# Side-chain preferences of a minibinder against an MmcQ-like protein

The target is an MmcQ-like protein from Flavobacteriia, or possibly one domain of it: MNRDQVIHFCENLPHAEATFPFDEHTLVFKIAGKMFALLPLEKDPQMGLKFPPDLLEALRDEHPAIFHGAYMNPTHWGGVYLDGTAASGELQTWIKTSYNLVVAKLPRAQRTQYPLLP

The starting design is a three-helix minibinder of 67 residues: GIEEFIKEEKSLLMKEAEAKGVDKNLVEDVFLGLIQDAADYEDSPQIEIYERIEKLIDSAVEIIKSS

The two are predicted to dock like this:
């Protein structure tokens, strides 16, 4: 999947909202007002996603599509190249994982409105 | 809020980087990290999020000054 295909996939996720909260060039996808995907549109094709910490650590060591951005030290956010290094199925799985991590942390009263993605 | 604070700080650092001839991609990478770091603290009190962002901005300023 290229950047345009990723944007289309995210736009079609249930309840996903495309926003530009920082400037006109930083696309942020939110679920229930919380970020699950971050796309800097003026850089080489890439995105930020949430991961479980153990998975993120393993992927950074082993997967060529996963990178640690300069000045990033987040436990849950990893960089993902959108240059064809990752298979489309891998990208879709990682995007859904990020979405589901955000939904799982919502207050219980809200979670029933936002079903986890299969 | 936090998003407006980050937006204003990015604008100021971009101007400083331009004045010093520092690569603007450095500033972009710093602010992508700030956004993600702020999102990691989404459950924290707002004051703790601002304090962490300020520390990261101070580190970014030092990197820009030493470039």
């Amino acid at each position: 999947m290229n950047r345009d295909q990723v944007i289309h996939f995210c736009e079609n996720l249930p309840h996903a909202e495309a926003t530009f909260p920082f400037d006109e060039h930083t696309l942020v996808f939110k679920i229930a007002g919380k970020m699950f995907a971050l796309l800097p549109l003026e850089k080489d094709p890439q995105m930020g996603l949430k991961f479980p910490p153990d998975l993120l650590e393993a992927l950074r060591d082993e997967h060529p599509a996963i990178f640690h951005g300069a000045y990033m030290n987040p436990t849950h956010w990893g960089g993902v190249y959108l240059d064809g290094t990752a298979a489309s199925g891998e990208l879709q799985t990682w995007i859904k994982t990020s979405y589901n991590l955000v939904v799982a942390k919502l207050p219980r009263a809200q979670r029933t409105q936002y079903p986890l993605l299969p | 809020g936090i998003e407006e604070f980050i937006k204003e700080e990015k604008s100021l650092l971009m101007k400083e980087a331009e004045a010093k001839g520092v690569d603007k991609n450095l500033v972009e990478d710093v602010f992508l990290g700030l956004i993600q770091d702020a999102a990691d603290y989404e459950d924290s009190p707002q004051i703790e999020i601002y304090e962490r962002i300020e520390k990261l901005i101070d580190s970014a300023v030092e990197i820009i000054k030493s470039s």

The target's site combines hydrophobic strand residues, Met35, Leu38 and Trp77, with loops bearing Phe22 and Tyr71, while Asp23 and several lysines supply charge. The binder's first helix meets the Phe22 loop, its second crosses the strands, and its third lies by Tyr71. All structures, and all judgments of whether a change helps or harms binding, are computed rather than measured. Each mutant is made from and compared with the incumbent, the best design so far.

## The Trp77 contact and positions outside the interface

When Asp40 to Pro is introduced into the starting design, predicted binding declines. The binder's Asp40 rests against the target's Pro74 and His76 and hydrogen-bonds to Trp77 and the Thr75 backbone. The mutant cannot be placed reliably on the target, but proline lacks the carboxylate and may also distort the second helix.

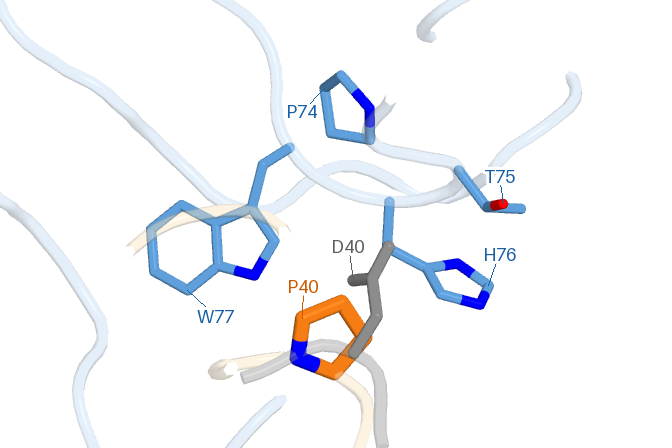
Asp40 to Pro is shown with the old side chain gray, the new one orange, and target Pro74, Thr75, His76 and Trp77 blue. The close-ups each come from a single predicted structure, whose polar contacts are dashed; only those that persist from model to model count as bonds in the text.

Here Asp58 to Gly, in the binder's third helix, raises predicted binding and is carried forward. Neither residue touches the target consistently, so the contacts do not explain the gain.

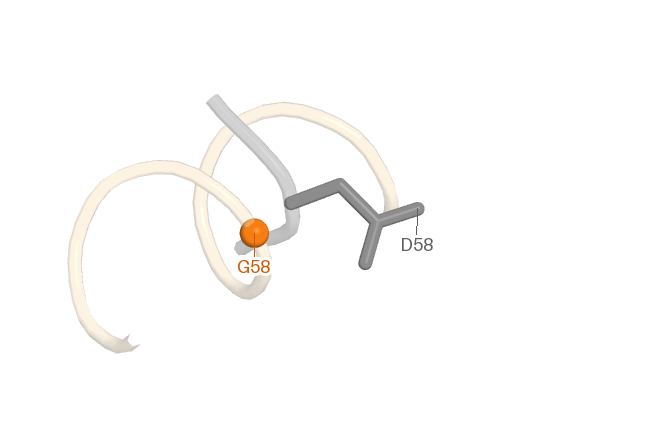
Asp58 to Gly is shown with no target residue near enough to draw.

The Leu34 to Val mutant brings no appreciable gain or loss in predicted binding and is not kept. Neither side chain at this second-helix position engages the target steadily. The binder's Gln36 picks up packing against target Met72, without evident benefit.

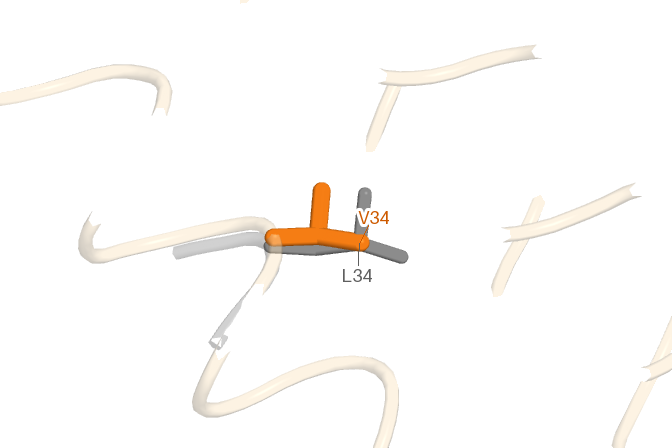
Leu34 to Val appears without nearby target residues.

## Around the Tyr71 loop

Under Asp29 to Pro, Asp40 to Ile, Arg52 to Met and Ile63 to Val, predicted affinity falls sharply. In the incumbent, Asp29 pairs with target Lys43 and leans on Tyr71, and Asp40 hydrogen-bonds to Trp77. From the third helix, Arg52 bonds to the Tyr71 backbone and meets target Asn73, while Ile63 grazes Tyr71. No dependable bound structure emerges. Lost polar groups and a proline within a helix are plausible causes, but cannot be separated.

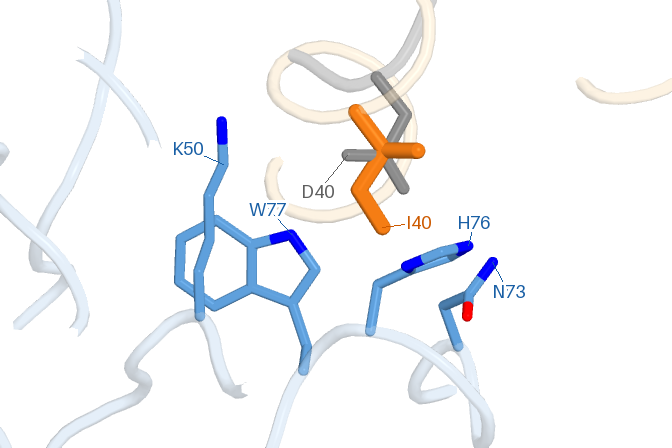
Asp40 to Ile is shown beside target Lys50, Asn73, His76 and Trp77.

When Asp29 to Ser, Gly33 to Ile, Glu42 to Asp and Leu56 to Ile enter the incumbent together, modelled binding declines. Ser29 trades the salt bridge with target Lys43 for a hydrogen bond and leaves Tyr71. Ile33 presses on the target's Tyr71 and Met72, where glycine only brushed the tyrosine. Binder residue 56 shifts from Tyr71 to Met72, and residue 42 still scarcely reaches target Lys34. The added packing may crowd the loop or simply fail to offset the losses.

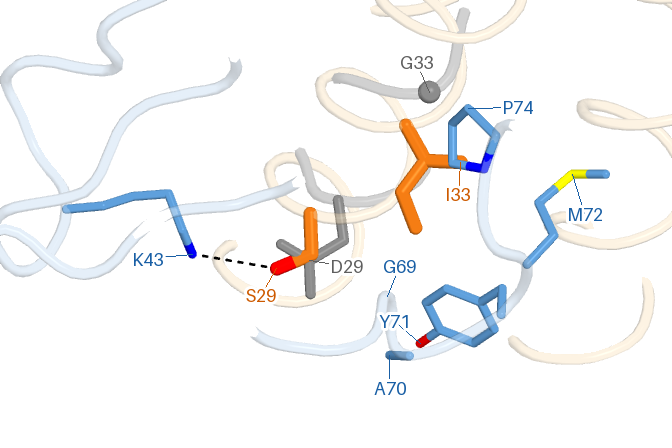
Gly33 to Ile and Asp29 to Ser are shown with target Lys43 and the loop around Tyr71 and Met72.

## Phe22 and its surroundings

Here Ile35 to Asn greatly lowers predicted binding. From the second helix, Ile35 fits against the target's Phe22, Met35 and Leu38. The mutant has no reliable placement, probably because an amide is costly to bury among nonpolar side chains.

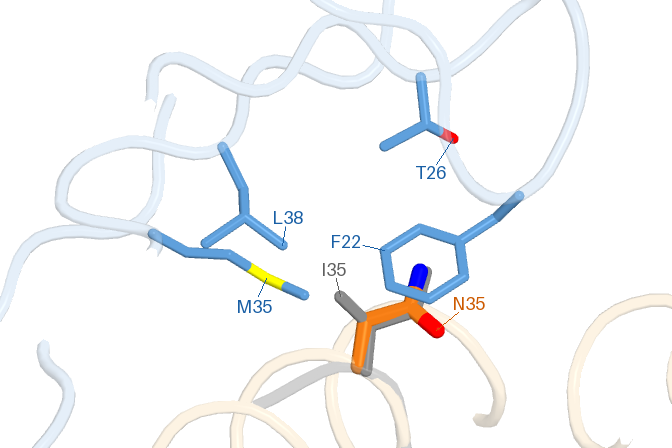
Ile35 to Asn is shown among target Phe22, Thr26, Met35 and Leu38.

The Glu3 to Lys mutant is predicted to bind far worse and is dropped. Glu3, in the first helix, lies against target Phe22 and forms a salt bridge with Lys30. The new contacts are uncertain, but reversing the charge would be expected to turn that attraction into repulsion.

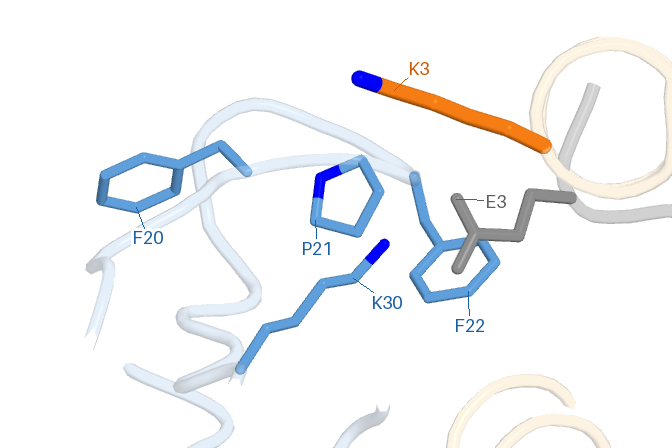
Glu3 to Lys is overlaid on the incumbent's pose, near target Phe20, Pro21, Phe22 and Lys30.

Under Lys10 to Leu, Asp37 to Ala, Ser59 to Glu and Ser67 to Asn, computed affinity rises greatly, and this mutant becomes the incumbent. Leu10 exchanges a salt bridge with target Asp23 for packing against Phe22. Ala37 gives up a faint contact with target Asn73, Glu59 just reaches Tyr71, and the terminal Asn67 has no steady partner. Elsewhere, the binder's Glu28, Ile35 and Ala38 gain packing against target Lys43, Thr26 and Phe22 respectively, and Glu28 no longer sits near the like-charged Asp23. Closer packing and less repulsion may explain the gain, although no single replacement can be credited.

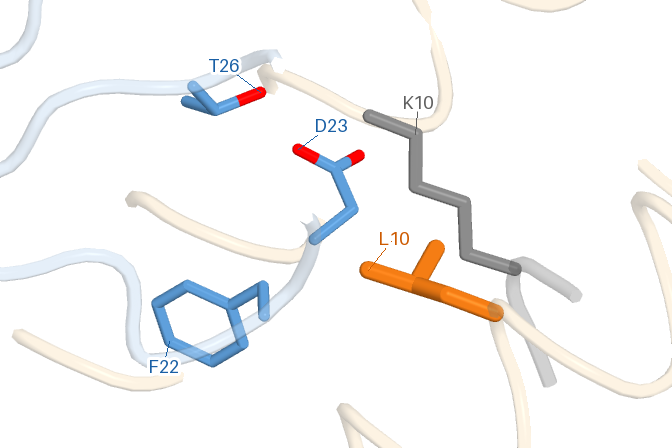
Lys10 to Leu is shown with target Phe22, Asp23 and Thr26.

When Glu3 to Asp is introduced, predicted binding declines. Asp3 still touches target Phe22 but loses Pro21 and the Lys30 salt bridge. The binder's Ala38 also leaves Phe22, while its Asp43 gains a bridge to target Lys34. Since the charge is preserved, glutamate's extra reach appears to matter.

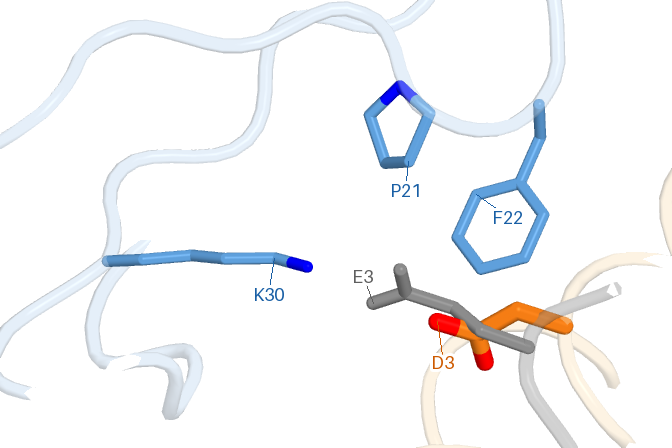
Glu3 to Asp is shown beside target Pro21, Phe22 and Lys30.

Here Lys7 to Met, Asp29 to Leu, Asp40 to Ser and Glu42 to Tyr together lower modelled binding severely. In the incumbent, Lys7 rests on target Phe22, Asp29 engages Lys43 and Tyr71, Asp40 hydrogen-bonds to His76 and Trp77, and Glu42 makes a backbone hydrogen bond with Lys34. The mutant's bound position is unresolved. Removing acidic groups opposite a lysine-rich surface may be responsible.

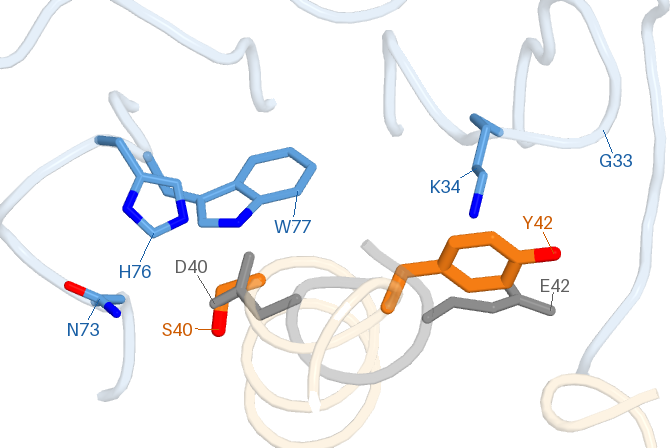
Asp40 to Ser and Glu42 to Tyr are overlaid on the incumbent's pose, with target Gly33, Lys34, Asn73, His76 and Trp77.

The Ile35 to Thr mutant is expected to bind much worse and is discarded. Thr35 keeps the target's Phe22 and Leu38 but loses Thr26 and Met35. The binder's Glu3 also slips from Pro21, and its Gln36 from Leu38. Threonine is branched like isoleucine but smaller and polar, so this result, like that for asparagine, suggests a need for hydrophobic bulk.

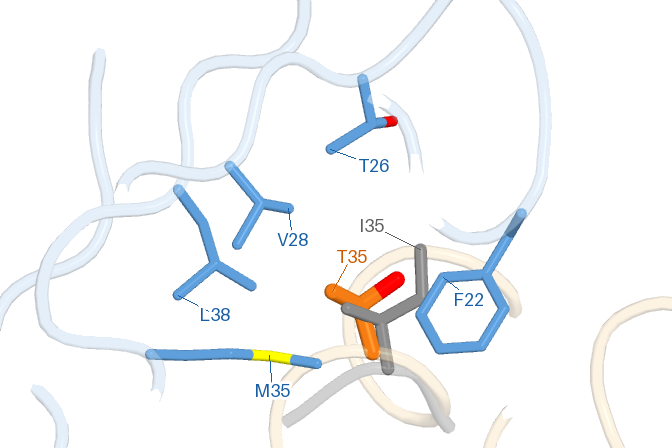
Ile35 to Thr is shown among target Phe22, Thr26, Val28, Met35 and Leu38.

Under Leu10 to Lys, Leu34 to Val, Ile47 to Pro and Lys65 to Arg, predicted affinity moves upward, and all are carried forward. The restored Lys10 leaves target Phe22 and pairs again with Asp23, while the other replaced positions make no lasting contact. The binder's Asp43 gains a salt bridge to target Lys34, and its Ile35 loses Thr26. Binder Glu28 leaves the target's Lys43 and like-charged Glu42 but again approaches Asp23. These mixed shifts identify no clear cause. Because position 10 changes in opposite directions in two improved mutants, neither leucine nor lysine is shown to be superior.

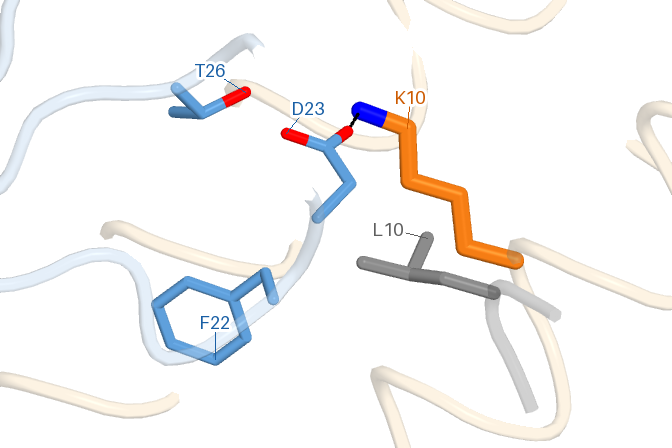
Leu10 to Lys is shown with target Phe22, Asp23 and Thr26.

## The face of the second helix

When Lys7 to Glu, Leu32 to Phe, Val34 to Leu and Gln36 to Tyr are introduced, computed binding declines. Binder residue 7 stays on target Phe22, residue 32 stays on Pro40 and Lys43, and residue 34 remains unengaged. Tyr36 keeps glutamine's partners, the target's Leu38, Met72 and Trp77, and adds Met35 and Gly48. Meanwhile the binder's Asp43 switches from target Lys34 to Lys105, and its Lys10 packs less closely with Asp23. Broader contact need not mean a better fit: the rings may be too bulky, though the contacts do not settle the cause.

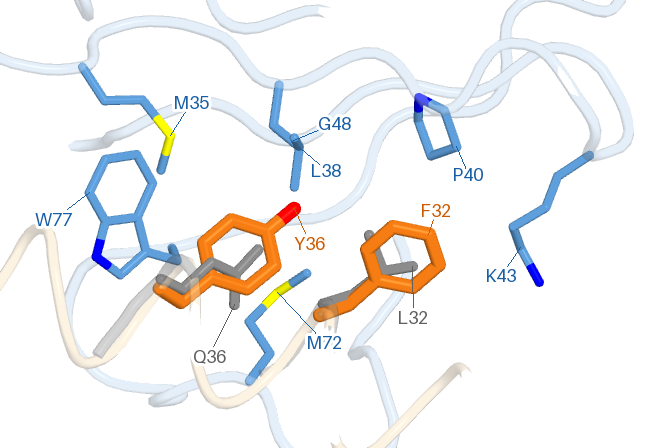
Gln36 to Tyr and Leu32 to Phe are shown with target Met35, Leu38, Pro40, Lys43, Gly48, Met72 and Trp77.

Here Leu32 to Gln sharply lowers predicted binding. Leu32 lies against target Pro40 and Lys43, whose ring and aliphatic stem suit a nonpolar partner. No trustworthy complex is obtained with glutamine, whose polar tip probably matches this patch poorly.

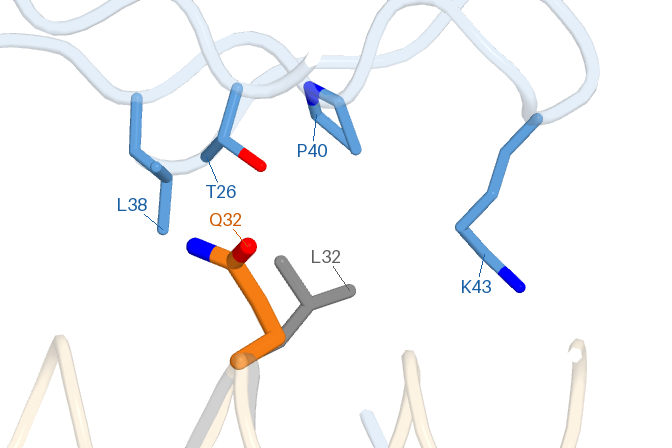
Leu32 to Gln is overlaid on the incumbent's pose, near target Thr26, Leu38, Pro40 and Lys43.

The Asp40 to Tyr mutant is predicted to bind worse and is set aside. Asp40 hydrogen-bonds to the target's His76 and Trp77, whereas Tyr40 bonds to and rests against His76 alone. The new packing apparently does not make up for a compact carboxylate that accepts a hydrogen bond from tryptophan.

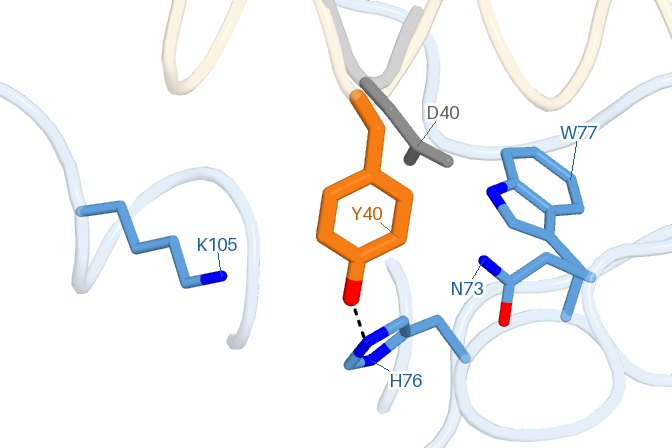
Asp40 to Tyr is shown beside target Asn73, His76, Trp77 and Lys105.

Under Gly33 to Leu, modelled affinity moves downward. Where glycine only skims target Tyr71, leucine pushes against both it and Ala70. The binder's Asp29 and Val30 lose their packing with Tyr71, and its Ile35 loses Met35. A large side chain here probably wedges neighbouring contacts apart, consistent with the earlier Ile33 mutant.

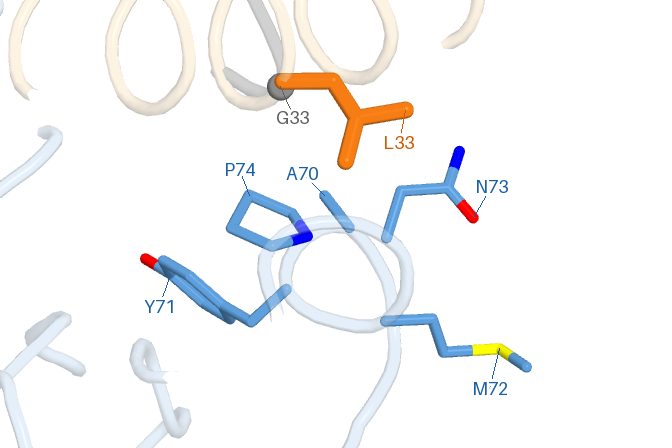
Gly33 to Leu is shown against the target loop from Ala70 to Pro74.

## The interface as a whole

The best design overall is the last incumbent: GIEEFIKEEKSLLMKEAEAKGVDKNLVEDVFLGVIQAAADYEDSPQPEIYERIEKLIGEAVEIIRSN

It is predicted to bind far better than the starting design and carries Leu34 to Val, Asp37 to Ala, Ile47 to Pro, Asp58 to Gly, Ser59 to Glu, Lys65 to Arg and Ser67 to Asn. None of these makes a steady contact in its confidently modelled interface, so the benefit may be indirect. Only Gly58 is shown to help by itself.

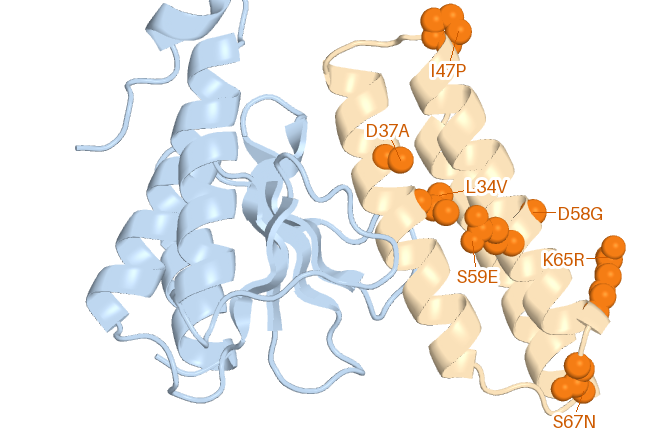
The final complex is shown with the target pale blue, the binder pale orange, and side chains that differ from the start as orange spheres.

The predictions favor a hydrophobic centre on the binder, with Ile35 against the target's Phe22, Met35 and Leu38, and Leu32 against Pro40 and Lys43. Around it they favor acids of suitable length, the longer Glu3 for target Lys30 and the compact Asp40 for His76 and Trp77, together with glycine at position 33 to leave room for Tyr71. The binder's Asp29, Gln36 and Arg52 also seem worth retaining, although they are altered only in combinations. The changes to avoid are polar residues at binder positions 32 and 35, a shorter or positive side chain at 3, bulk at 33, and loss of the aspartate at 40.